# Nanobody substitutions against a KTSC domain

The target is a KTSC domain-containing protein from Sphingomonadaceae.

Target sequence: MPSSVIRRFDYDERDQRLDIEFVSGNRYSYHQVPARIATALRAATSKGSFFNRRIRDHFAFTRREAD

Starting nanobody, numbered sequentially along the chain: QVQLQESGGGLVQAGGSLRLSCAASGSISRIIQMGWYRQAPGKEREFVAGILSNGITNYADSVKGRFTISRDNAKNTVYLQMNSLKPEDTAVYYCAVALRPSDDSDDPDGFHSFYWGQGTQVTVSS

In silico complex, binder last:
């Protein structure tokens, strides 16, 4: 599996939505993500490894269209 | 390419129930997520419920305890059982699926395609 390198992310606490843009330019929204997961991602030394372990396949998502 | 067919929408009184169905056909062997979204007039489309191929389910807070998502793997069909409906649930409900990337994927992040159904109207009268 290719390495998931995160360019930036943003967390909307009201909607519990984690928006991730990867260095590829692809953008995804992860739904119903607890705030503690977003905080842990922000603190993670390897954000790509954290994503693969704790976010990928744990939360429903939507692929956002590139603008 | 995946085709999605939603059904089960309609008009129901507040407190009532509806069950939505979404049957997937086409290149379905790589489906990793099936889910439901909704869009009320003048609002952005919002997540309602999802079920991943590993059985994990997620629900928007506004529907927890009232809606249940389930999947029939043999039929590649996802269901949304909607109980205790409120007028605020009135919207067009869309089925969506996500596919695991194939060998010819151009998506280095491991997700290739996200497909939407045409939508089914749910109207909850007070």
């Amino acid at each position: 599996m290719p390495s998931s390198v995160i360019r930036r992310f943003d967390y909307d606490e009201r909607d519990q939505r984690l928006d991730i843009e990867f260095v590829s330019g692809n953008r995804y929204s992860y739904h119903q993500v607890p705030a503690r997961i977003a905080t842990a991602l922000r603190a993670a030394t390897s954000k790509g490894s954290f994503f693969n372990r704790r976010i990928r396949d744990h939360f429903a998502f939507t692929r956002r269209e590139a603008d | 390419q995946v085709q999605l067919q939603e059904s089960g929408g309609g008009l129901v009184q507040a407190g009532g129930s509806l069950r939505l169905s979404c049957a997937a056909s086409g290149s379905i062997s790589r489906i990793i997520q099936m889910g439901w979204y909704r869009q009320a007039p003048g609002k952005e489309r919002e997540f309602v419920a999802g079920i991943l191929s590993n059985g994990i389910t997620n629900y928007a807070d506004s529907v927890k305890g009232r809606f249940t998502i389930s999947r029939d793997n043999a039929k590649n069909t996802v269901y949304l059982q909607m109980n205790s409906l409120k007028p605020e649930d009135t919207a067009v409900y869309y089925c969506a699926v996500a596919l695991r990337p194939s060998d010819d994927s151009d998506d280095p992040d491991g997700f290739h395609s996200f497909y939407w159904g045409q939508g089914t109207q749910v109207t909850v009268s007070s």

All structures and binding outcomes here are predictions from modeled complexes, not measurements.

## Step 1: T57I/F114M

What does T57I/F114M do to the starting binder?

Prediction: The pair is predicted to boost binding and becomes the running best. In CDR3, M114 keeps the phenylalanine's contacts with target T62 and R63 but not F61, while binder H112 gains packing against target Y28. Position 57 in CDR2 makes no lasting contact before or after. Flexible methionine may let CDR3 settle differently, but neither substitution can be credited alone.

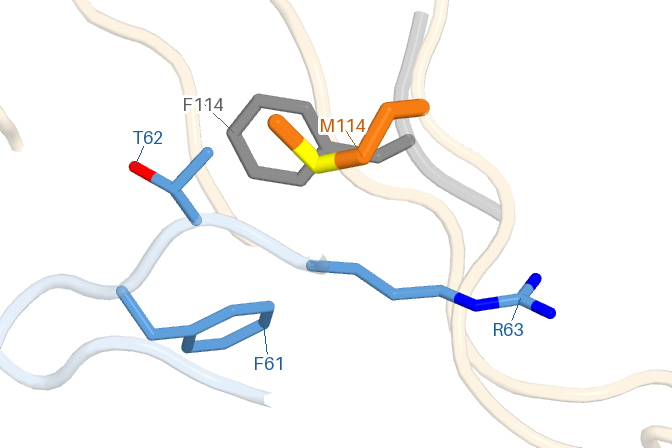
F114M beside target F61, T62 and R63, with the old side chain gray, the new one orange and target residues blue. Here and below, any dashes link polar atoms that lie close in one sampled model; some don't hold up in repeat predictions, and the text doesn't count them.

## Step 2: H112R

How does arginine compare with histidine at CDR3 position 112?

Prediction: Predicted binding is about the same, so H112 stays. Arginine forms a salt bridge with target D57, but approaches the positively charged target R56 and loses the histidine's backbone hydrogen bond to target R63 and side-chain contacts with target Y28. These gains and losses may cancel.

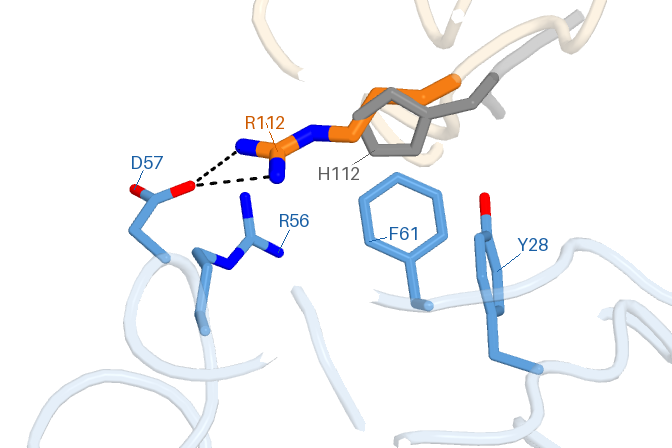
H112R with target Y28, R56, D57 and F61.

## Step 3: N58L/A98Y

What follows from N58L in CDR2 together with A98Y in CDR3?

Prediction: Binding is predicted to diminish, and the pair is dropped. Binder N58 hydrogen-bonds to the backbone of target A60, and binder A98 rests against target F61. The variant cannot be placed reliably; losing the amide or crowding that ring with tyrosine could be responsible.

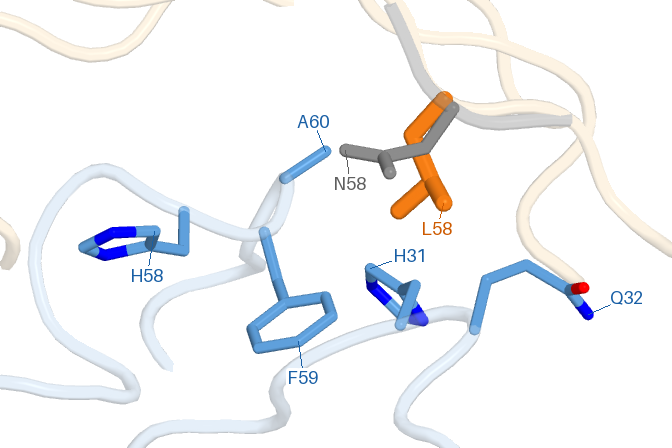
N58L overlaid on the earlier pose, near target H31, F59 and A60.

## Step 4: Q33I

What if isoleucine replaces Q33 in CDR1?

Prediction: This is predicted to diminish binding sharply, so Q33 remains. The glutamine lies against target A60 and F61 and hydrogen-bonds to the latter's backbone. No dependable complex emerges with isoleucine, whose side chain cannot make that bond, a plausible cause of the loss.

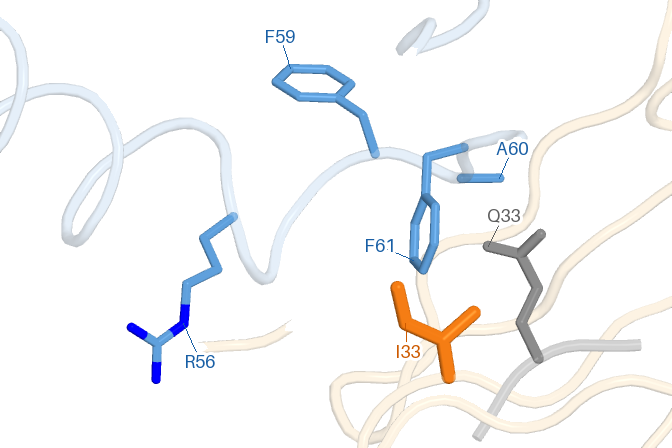
Q33I with target R56, F59, A60 and F61.

## Step 5: N58K/G110T

How does the binder respond to N58K/G110T?

Prediction: The pair is predicted to diminish binding and is discarded. Its binding geometry is uncertain. Lysine may be too long to reproduce the asparagine's bond to target A60. Binder G110 has no persistent target contact, but threonine could restrict how CDR3 bends there.

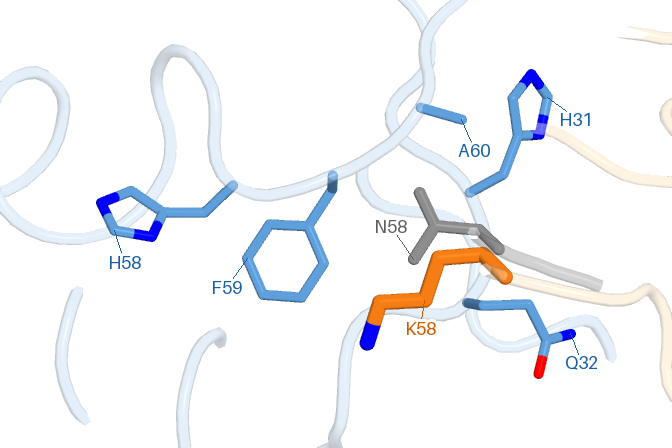
N58K with target H31, Q32, H58, F59 and A60.

## Step 6: G110D/M114L

What is the effect of G110D/M114L, both in CDR3?

Prediction: Greatly diminished binding is predicted, and neither is kept. Binder M114 lies along target T62 and R63, where branched leucine might fit less well, while aspartate adds charge and removes glycine's flexibility. With no trustworthy model of the variant complex, the cause stays open.

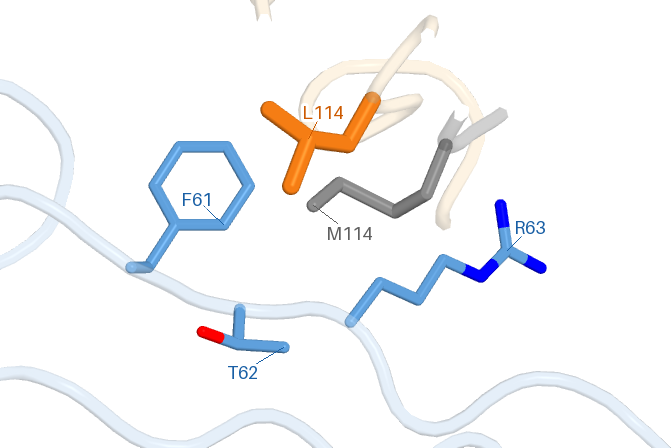
M114L with target F61, T62 and R63.

## Step 7: F111I/M114A

What happens when F111I/M114A shrinks two CDR3 side chains?

Prediction: They are predicted to diminish binding, so the running best stands. Binder F111 contacts target N26, and binder M114 contacts target T62 and R63. Smaller side chains probably cover less of this surface, although the variant's placement is unresolved.

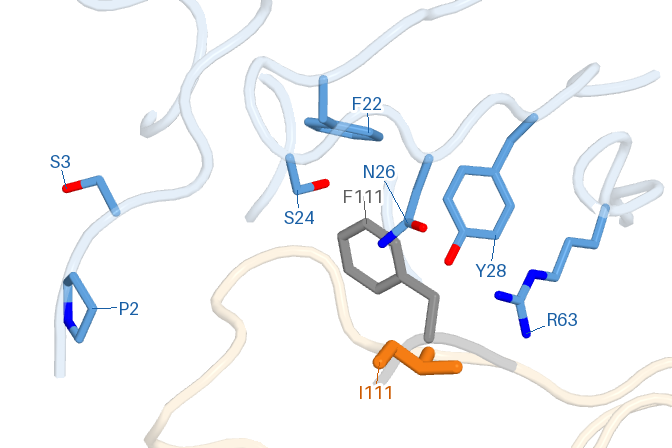
F111I with target residues including F22, N26, Y28 and R63.

## Step 8: D109A

What comes of trimming CDR3 residue D109 to alanine?

Prediction: Little change in binding is predicted, and D109 is retained. Here the aspartate only grazes target N26, whereas alanine touches target F22. Exchanging a marginal contact for a small nonpolar one appears to be an even trade.

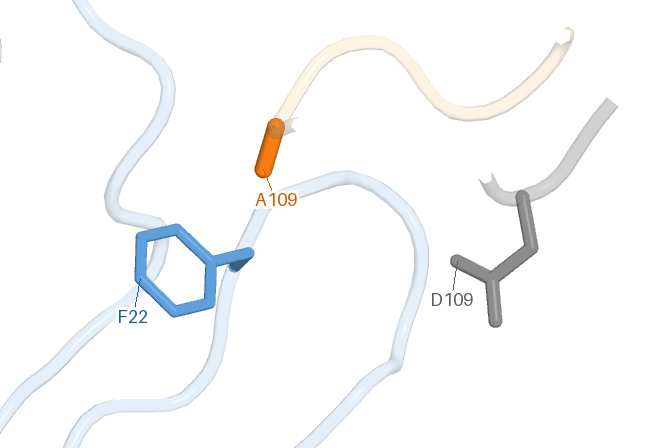
D109A beside target F22, with the old binder overlaid on the new pose.

## Step 9: S113P

How does proline fare in place of S113 in CDR3?

Prediction: S113P is predicted to boost binding and joins the running best. Serine only brushes target R63, and proline has no stable contact. Elsewhere, binder P108 gains packing against target S4 and F51, and the backbone of binder D106 bonds to target R56, although binder K64 loses its bond to target Q32. Proline restricts the backbone, so it may act by shaping the loop.

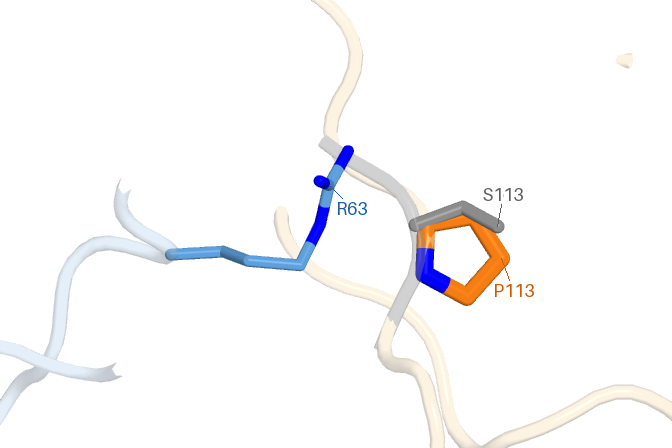
S113P beside target R63.

## Step 10: D109L

With P113 in place, what does leucine do at position 109?

Prediction: It is predicted to diminish binding and is set aside. Aspartate now touches target F22 and uses its backbone to hydrogen-bond with target S24 and N26. Leucine instead meets target S4, F22, F51 and R56, while binder P108 loses target F51 and binder D106 loses target R56. It may be displacing its own neighbors.

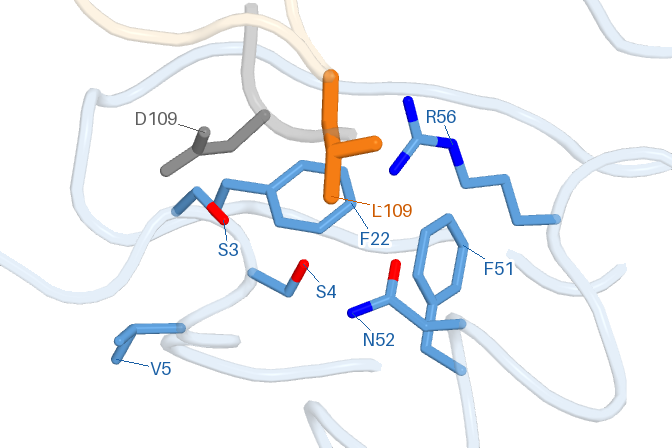
D109L with target residues including S4, F22, F51 and R56.

## Step 11: Q33L/D107Q

What results from combining Q33L in CDR1 with D107Q in CDR3?

Prediction: Binding is predicted to diminish steeply, and both are dropped. The variant has no reliable bound arrangement. Binder D107 only skims target P2 and R56, whereas binder Q33 bonds to the target F61 backbone. Q33I makes the lost glutamine the likelier cause, though this pair cannot prove it.

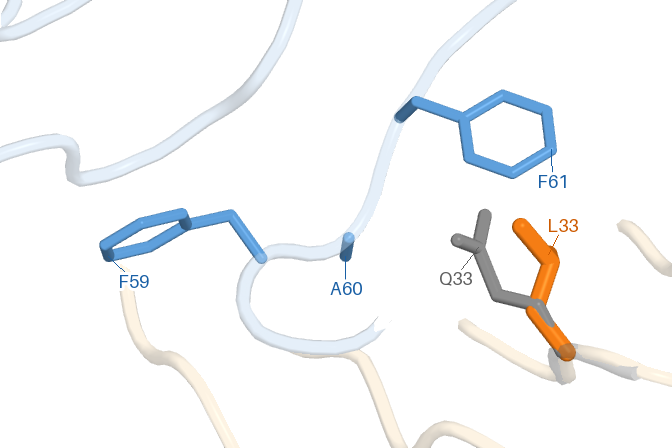
Q33L overlaid on the earlier pose, with target F59, A60 and F61.

## Step 12: N58D

How does aspartate compare with asparagine at binder position 58?

Prediction: N58D is predicted to diminish binding greatly and is not kept. Asparagine touches target F59 and bonds to the target A60 backbone; the variant's contacts are uncertain. Aspartate is similar in shape but charged and lacks the amide donor, suggesting that shape alone is insufficient.

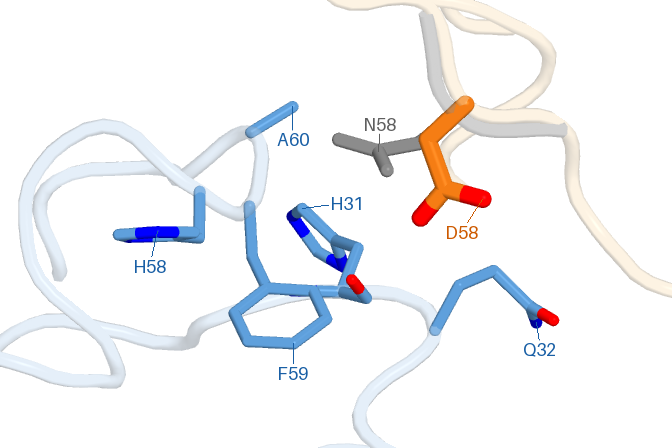
N58D overlaid on the earlier pose, near target H31, F59 and A60.

## Step 13: N58L

What does N58L do as a single substitution?

Prediction: A large drop in binding is predicted, so N58 stays. Leucine contacts target H31 and A60 without the hydrogen bond to A60. The binder shifts, and its framework Y37 trades bonds to target F61 and T62 for bonding to the target R63 backbone. The asparagine may therefore help align the binder along this target strand.

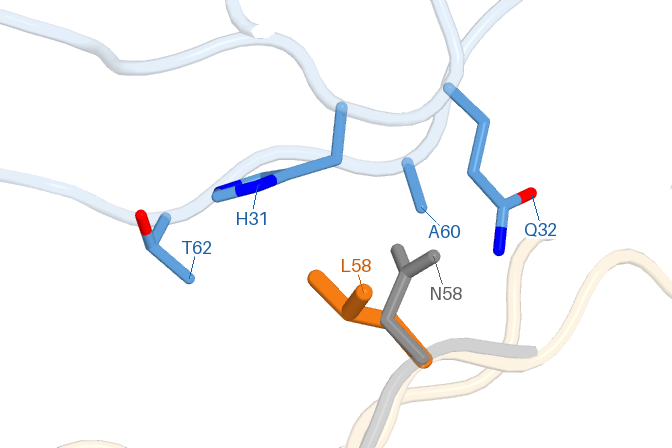
N58L with target H31, Q32, A60 and T62, the old binder overlaid on the new pose.

## Step 14: H112W

What if tryptophan takes the place of binder H112?

Prediction: Tryptophan is predicted to diminish binding and is rejected. It keeps the histidine's contacts with target Y28 and F61 and adds target F51 and R56. However, its backbone bond to target R63 disappears, as does that of binder D109 to target N26. The contacts do not clearly explain the decline, though the rigid bulk may strain the loop.

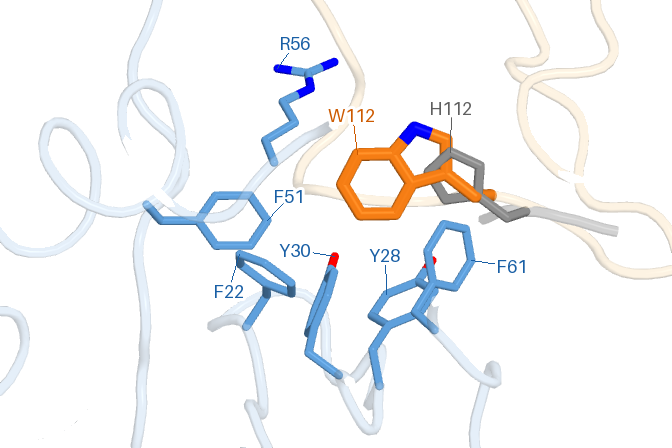
H112W with target F22, Y28, Y30, F51, R56 and F61.

## Step 15: H112R

How does H112R fare on the current running best?

Prediction: It is predicted to boost binding strongly and is carried forward. Arginine keeps the backbone bond to target Y28, loses that to target R63, and lies against target Y28, F51 and F61, despite the like charge of target R56 nearby. Binder D106 switches its backbone bond from target R56 to N52, binder P108 gains target V5, and binder K64 regains target Q32.

Tryptophan also reaches target F51, so that contact alone is no explanation; a flexible, cationic side chain may suit these aromatic rings better. Only S113P distinguishes this variant from that of step 2, suggesting that proline positions the loop for arginine.

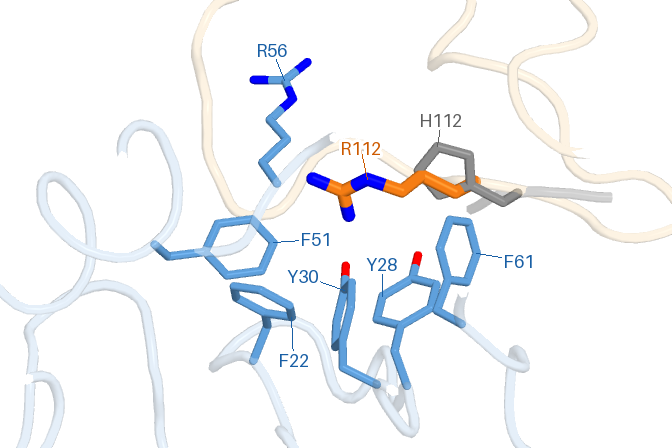
H112R with target F22, Y28, Y30, F51, R56 and F61.

## Step 16: D109F

What does phenylalanine do at binder position 109?

Prediction: D109F is predicted to diminish binding, so aspartate remains. The ring keeps target F22 and adds target V5, G48 and F51, but forfeits hydrogen bonds to target S24 and N26. Binder P108 loses target V5 and G48. As with leucine, a large hydrophobic group seems to compete with its neighbor.

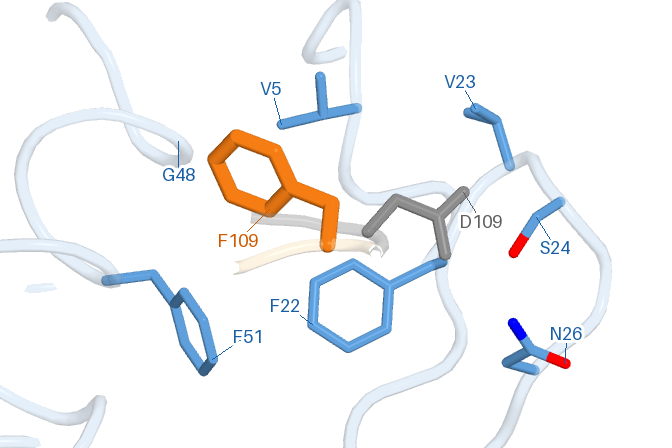
D109F with target residues including V5, F22, S24, N26, G48 and F51.

## Step 17: L52H/F111V

How does L52H in CDR2 combine with F111V in CDR3?

Prediction: Together they are predicted to diminish binding severely and are discarded. Binder L52 spans target D57 through A60, while histidine retains only A60. Binder F111 rests on target R63, while valine just grazes target N26 and Y28. The binder shifts, and its Y37 loses the bond to target F61. Reduced packing at either position could contribute.

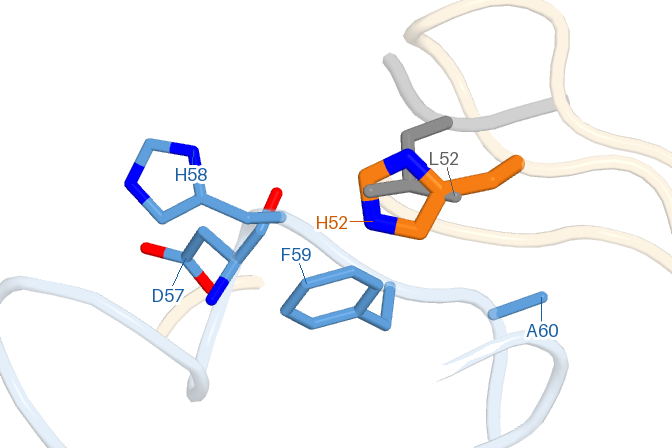
L52H with target D57, H58, F59 and A60.

## What this target wants from a binder

The overall best design carries T57I/H112R/S113P/F114M and is predicted to bind far better than the start, with a confidently modeled interface.

Final sequence: QVQLQESGGGLVQAGGSLRLSCAASGSISRIIQMGWYRQAPGKEREFVAGILSNGIINYADSVKGRFTISRDNAKNTVYLQMNSLKPEDTAVYYCAVALRPSDDSDDPDGFRPMYWGQGTQVTVSS

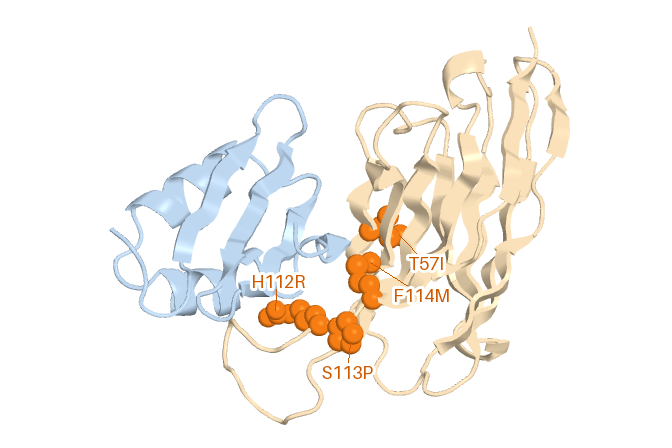
The final complex, with the target pale blue, the binder pale orange and side chains that differ from the start as orange spheres.

The predictions favor a binder that follows target D57 through R63 with both hydrogen bonds and packing. Neutral amides at binder Q33 and N58 bond to the target backbone, as does binder Y37. Binder I32, F47, L52, A98, F111, M114 and W116 supply the surrounding nonpolar surface, though their individual contributions are not isolated.

In CDR3, the predictions favor arginine at 112 against target Y28, F51 and F61, provided proline follows at 113. They also favor a small residue at binder 109, where aspartate bonds to target S24 and N26 and appears to leave room for binder P108.

The changes to avoid are replacing the amides at binder 33 and 58, and placing bulky hydrophobic residues at 109 or tryptophan at 112. A side chain that touches more of this target can still diminish predicted binding, so check what it costs its neighbors.